Biochemist: The target is an excisionase-family DNA binding domain protein from Sulfobacillus.

Target sequence: MDSYPVLLTAQEAADILRVSRWRVYDLISQNVIPVIRFGRQVRIPRDKLWDLIQAPSPANPVRSRDGG

Starting binder sequence: PHFIKNMSRKEFKEKTRKVVKALAKILKKNGDGPISEETAEELRETFLEIFGMELSDRHMNTVITIVADNQDDEENLDEIVELMMEVIEDDQ

Computed backbone of the complex, before any changes:
């Protein structure tokens, strides 16, 4: 699970989310995914990204097919 | 492409390259701090001037974020241009 660094680039986040790189920037611009900014560069905290994709919304819980 | 229907793909790519470079220049001259309201307006006006259209706030913010995060990656300019073209096409 930790094949990625603690702070992700947009491309690394895109790989994890299985979306295009520009979609990650779109989600960042909408404040859907949290970022840390170093000047104007963005980095995505891996742990917060994992929380987002593993914590289903109350209205649409995700059922893991893998049991995990 | 929708708004760019009188624009060849080659012309679209050239305008996109031009806007990427122009936005990067604006961001660099205005330092590394948060983007001021004045700088945000300049970025939107520059995009409008080059493309002849406005993007939604959402897509414009995406464009700005892309340029800011990748402005030092000269070797990948063509990748950034292609990425930007996808955002612009999605706005249409």
């Amino acid at each position: 699970m930790d094949s990625y660094p603690v702070l992700l680039t947009a491309q690394e986040a895109a790989d994890i989310l299985r979306v295009s790189r520009w979609r990650v920037y779109d989600l960042i611009s909408q404040n859907v995914i949290p970022v840390i900014r170093f000047g104007r560069q963005v980095r995505i905290p891996r742990d917060k990204l994992w929380d987002l994709i593993q914590a289903p919304s109350p209205a649409n819980p995700v059922r893991s097919r893998d049991g995990g | 492409p929708h708004f760019i229907k009188n624009m060849s793909r080659k012309e679209f790519k050239e305008k996109t390259r031009k806007v990427v470079k122009a936005l990067a220049k604006i961001l660099k001259k205005n330092g590394d701090g948060p983007i001021s309201e004045e700088t945000a307006e300049e970025l939107r006006e520059t995009f409008l001037e080059i493309f002849g259209m406005e993007l939604s706030d959402r897509h414009m913010n995406t464009v700005i974020t892309i340029v800011a995060d990748n402005q030092d990656d000269e070797e990948n300019l063509d990748e950034i241009v292609e990425l930007m073209m996808e955002v612009i096409e999605d706005d249409q």

Structural biologist: Every structure and outcome here is computed rather than measured.

Biochemist: What happens with the binder mutations L27S and I66W?

Structural biologist: The pair ranks worse than the starting design. In helix 1, L27 rests against target R40 and hydrogen-bonds to it through its backbone, whereas serine hardly reaches it. In helix 3, W66 meets target Y25 as isoleucine did. The looser hold on R40 may be the cost.

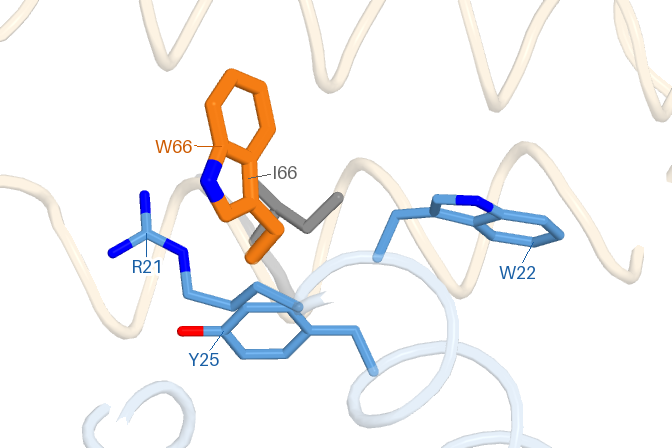
I66W is shown near target R21, W22 and Y25, with the old side chain gray, the new one orange and target residues blue. In every panel, a dashed line is a polar contact in that particular model; only those that persist from model to model count as bonds in the text.

Biochemist: What about N30Y with A68Y?

Structural biologist: That ranks far worse. Originally, the backbone of binder N30 hydrogen-bonds to target R40, and A68 lies against the same arginine. Two bulky rings might crowd it, but the variant cannot be placed reliably, so its contacts are unknown.

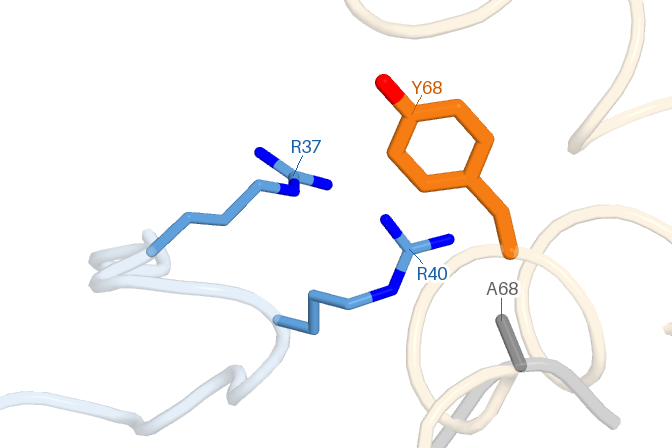
A68Y is shown with target R37 and R40.

Biochemist: And R58L with V87M?

Structural biologist: They underperform in silico. R58, in helix 3, forms a salt bridge with target D26, though it sits near the positive target R23. Leucine touches target S29 and Q30 but cannot pair charges. In helix 4, M87 keeps valine's contact with target W22. Perhaps the bridge outweighs the repulsion.

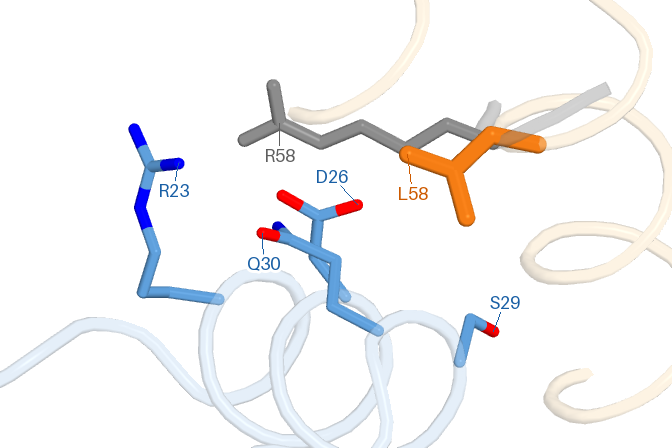
R58L appears beside target R23, D26, S29 and Q30.

Biochemist: How do E45K and L83M fare?

Structural biologist: They rank better, and both enter the working design. Position 45, in helix 2, has no lasting target contact with either residue. In helix 4, M83 lies against target R21, W22 and Y25, as leucine did. Flexible methionine may fit more comfortably, but the contacts don't explain the gain.

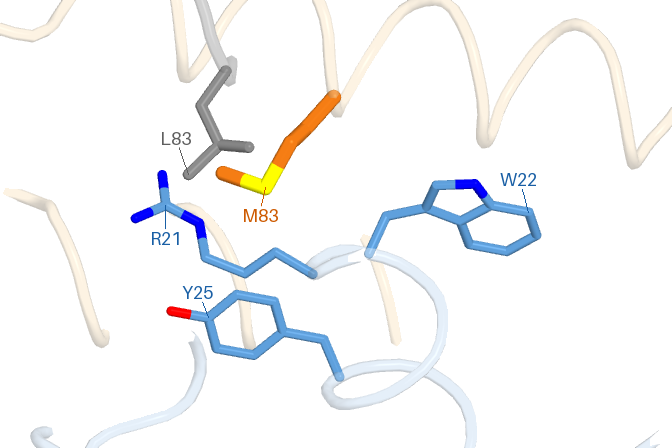
L83M is shown with target R21, W22 and Y25.

Biochemist: What comes of D69Q and M83I?

Structural biologist: The result is far inferior by the score. D69, in helix 3, hydrogen-bonds to target Y25 and the V42 backbone, and forms a salt bridge with target R43. Neutral glutamine adds backbone bonds but loses the Y25 bond and the bridge, a plausible cost. I83 keeps methionine's neighbours, though its branched shape could also matter.

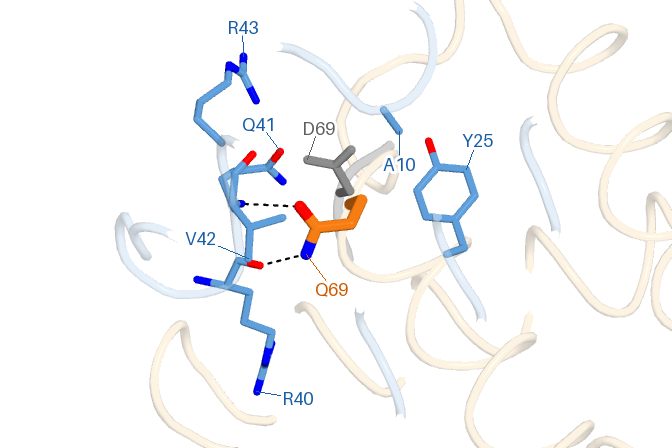
D69Q appears among target A10, Y25, R40, Q41, V42 and R43.

Biochemist: And A68Q with D69V?

Structural biologist: This step ranks worse than the working design. Binder Q68 loses alanine's contact with target R40. V69 still touches target Y25 and V42, but a hydrocarbon side chain cannot supply aspartate's hydrogen bonds or salt bridge, which probably contributes.

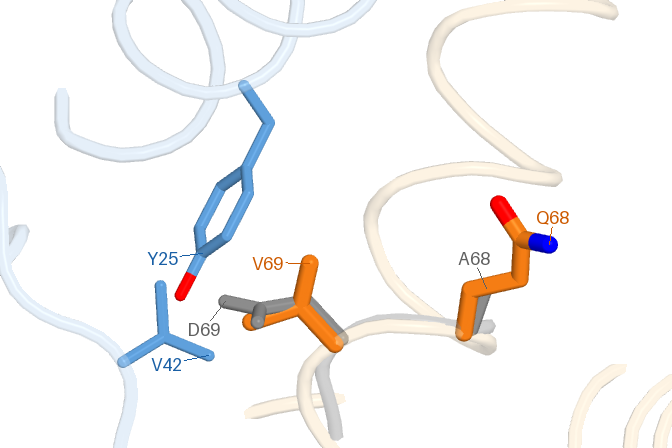
D69V and A68Q are shown near target Y25 and V42, with the old binder laid onto the new pose.

Biochemist: What do T62H and D90E do?

Structural biologist: Together they underperform in silico. T62, in helix 3, hydrogen-bonds to target D26 and S29. The larger histidine bonds to the target backbone at W22 and D26 instead. In helix 4, E90 only grazes target W22, where aspartate rested, and binder E86 loses its hydrogen bond to that ring. Either mutation could be responsible.

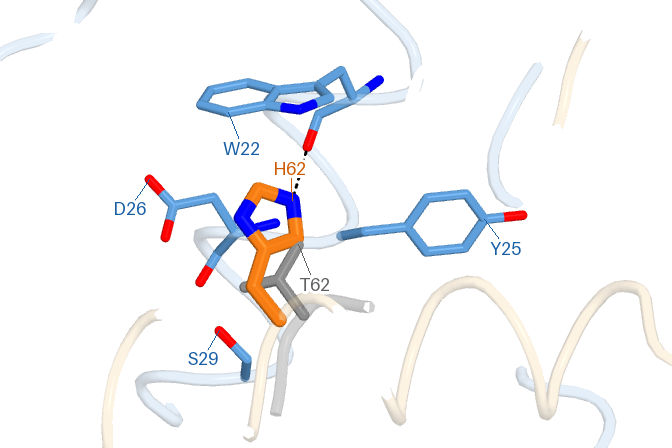
T62H is shown with target W22, Y25, D26 and S29.

Biochemist: How about I66L and Q71E?

Structural biologist: They rank about level with the working design, which stays unchanged. Binder L66 preserves the contact with target Y25. In a binder loop, E71 turns a glancing contact with target R40 into a salt bridge. An exposed charge pair may barely repay the cost of shedding water.

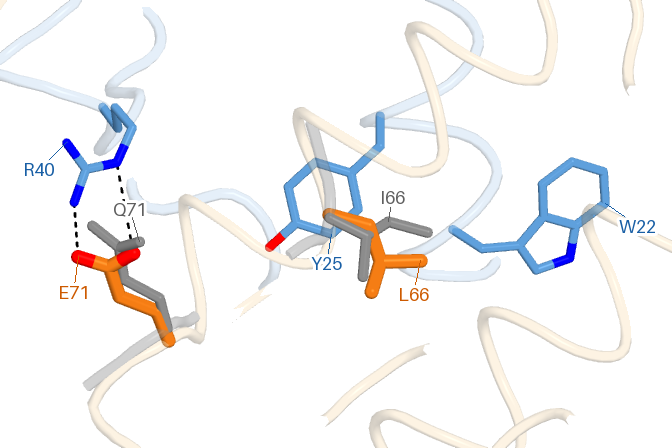
I66L and Q71E appear with target W22, Y25 and R40.

Biochemist: And K29E with T65L?

Structural biologist: This pair outperforms the working design in silico and is carried forward. Position 29, in helix 1, makes no persistent target contact before or after. In helix 3, T65 touched only target Y25, while leucine also reaches target I28 and V42. Fuller coverage of that hydrophobic patch is the likely benefit, though the mutations aren't separated.

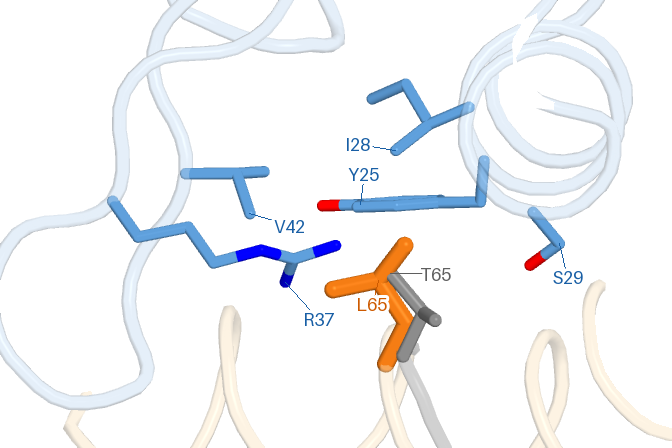
T65L is shown with target Y25, I28, S29, R37 and V42.

Biochemist: What about D69V with N70F?

Structural biologist: That ranks far worse. Both original helix 3 residues hydrogen-bond to target Y25. Valine merely leans on that ring, giving up the links to target V42 and R43 too, and phenylalanine finds no stable partner. This part of the target seems to need polar groups.

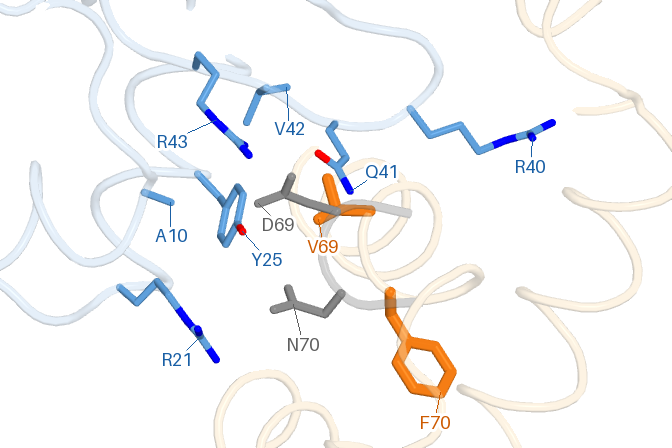
D69V and N70F appear among target A10, R21, Y25, R40, Q41, V42 and R43.

Biochemist: How do L27H and V87I compare?

Structural biologist: By the score, they are inferior. Binder H27 still touches target R40, but the backbone bonds to it from binder positions 27, 31 and 33 vanish. A new salt bridge from binder D32 apparently doesn't compensate. I87 meets target W22 as valine did.

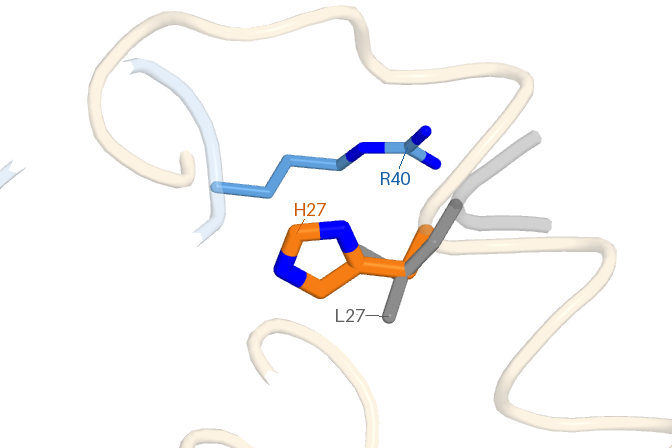
L27H is shown beside target R40.

Biochemist: And L27D with M83G?

Structural biologist: The variant ranks worse. Binder D27 trades a backbone bond to target R40 for a salt bridge. Lacking a side chain, G83 scarcely reaches target W22 and leaves R21 and Y25 altogether. Lost packing and glycine's tendency to loosen helices may both count.

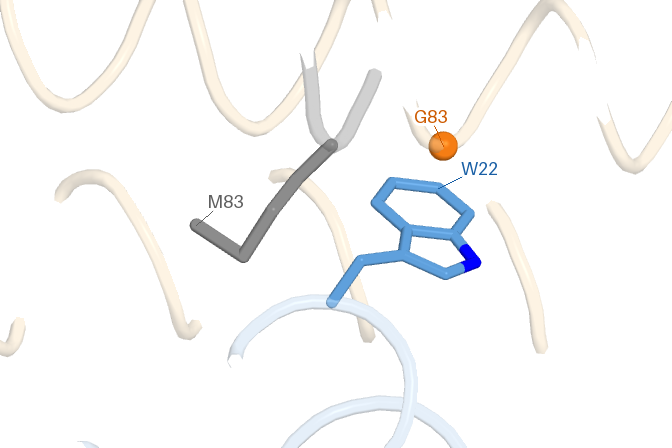
M83G is shown near target W22, with the old binder laid onto the new pose.

Biochemist: What happens with G33Q and E74P?

Structural biologist: They are superior by the score and join the working design. Neither loop residue Q33 nor P74, in helix 4, holds a target contact. Target R40 changes partners, losing binder G33 and L27 but gaining a hydrogen bond from Q71 and a salt bridge from D72. Removing glycine and adding proline both restrict the backbone, so the benefit may come from reshaped loops.

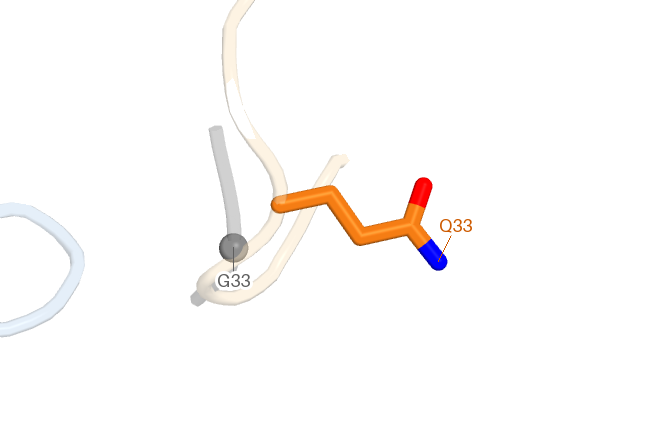
G33Q is shown with no target residue close enough to draw.

Biochemist: What about R58Y and N70W?

Structural biologist: They underperform heavily in silico. Binder Y58 stays against target Q30 and gains a backbone bond to target S29, but forfeits the salt bridge to D26. W70 loses asparagine's bond to target Y25 without a replacement. Both polar losses plausibly contribute.

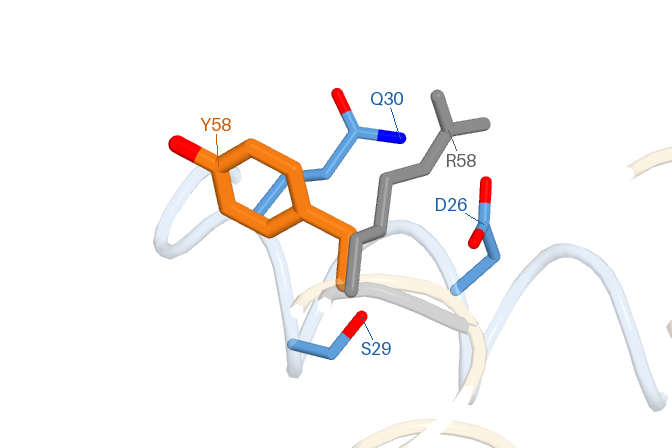
R58Y appears with target D26, S29 and Q30.

Biochemist: And L65V with M83L?

Structural biologist: This step ranks far worse. The shorter binder V65 keeps target Y25 but misses I28, while L83 keeps target R21 and W22 but misses Y25. Packing thins at both positions, which may explain the drop.

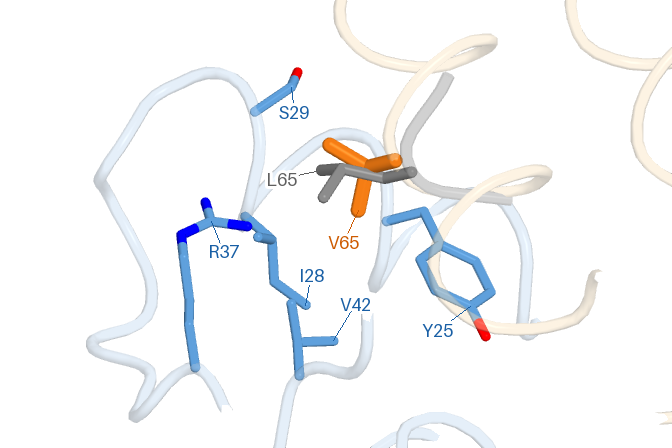
L65V is shown with target Y25, I28, S29, R37 and V42.

Biochemist: How do G31P and L65A fare?

Structural biologist: They are far inferior by the score. Proline loses the backbone bond from binder loop residue G31 to target R40, although binder L27 and N30 now bond there. A65 touches target Y25 but falls short of I28, again suggesting that reach matters.

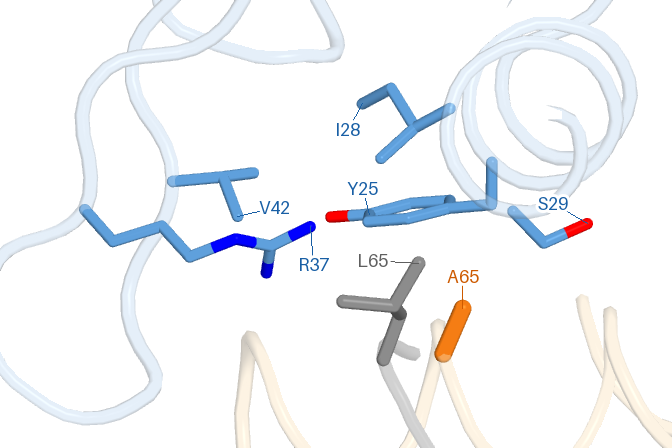
L65A appears with target Y25, I28, S29, R37 and V42.

Biochemist: What about N61L with T62K?

Structural biologist: That ranks far worse. In the working design, N61 only brushes target S29, while T62 nestles against target Y25 and D26 and hydrogen-bonds to D26 and S29. Lysine may be too long there, but the predicted complex is too uncertain to tell.

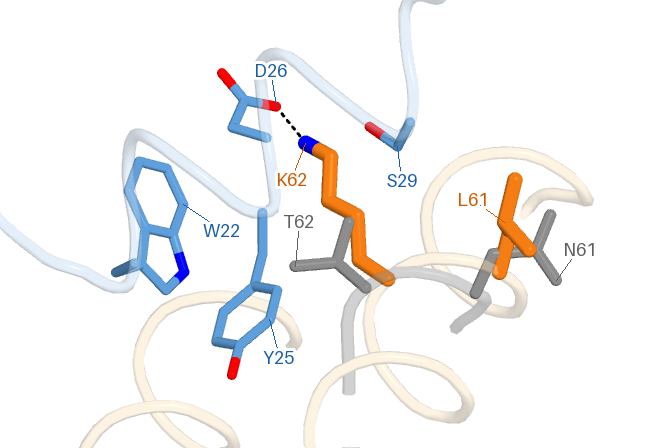
T62K and N61L are shown with target W22, Y25, D26 and S29.

Biochemist: Which design ranks best overall?

Structural biologist: The one carrying K29E, G33Q, E45K, T65L, E74P and L83M. It ranks far better than the start, and its interface is confidently predicted.

Final binder sequence: PHFIKNMSRKEFKEKTRKVVKALAKILKENGDQPISEETAEELRKTFLEIFGMELSDRHMNTVILIVADNQDDPENLDEIVEMMMEVIEDDQ

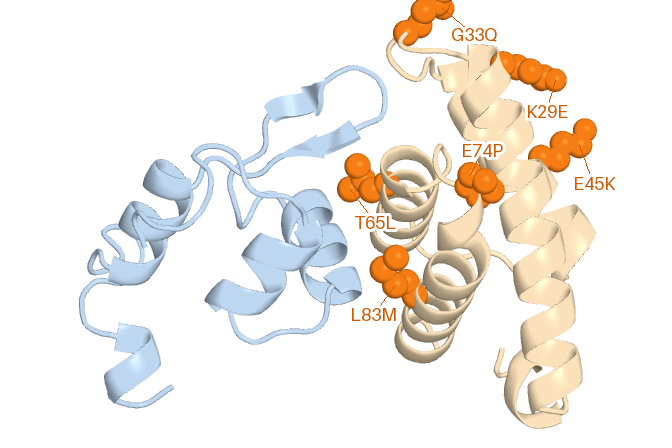
The final complex shows the target in pale blue and the binder in pale orange, with side chains that differ from the start as orange spheres.

Biochemist: So what does this target want from a binder?

Structural biologist: Since the mutations come in pairs, preferences at single positions are inferences. The predictions favor hydrophobic cover around target W22 and Y25: leucine at binder position 65, long enough to reach target I28, an aliphatic residue at 66, and methionine at 83, supported by V87.

They also favor specific polar partners on helix 3: arginine at 58 for target D26, compact threonine at 62 for target D26 and S29, aspartate at 69 for target Y25, V42 and R43, and asparagine at 70 for target Y25. The binder's loops hold target R40 through the G31 backbone, D32, Q71 and D72, though simply adding a salt bridge there is no assurance of a better rank.

The predictions argue against shortening binder position 65, stripping the side chain from 83, removing the charge at 58 or 69, and putting bulky residues at 62, 68 or 70.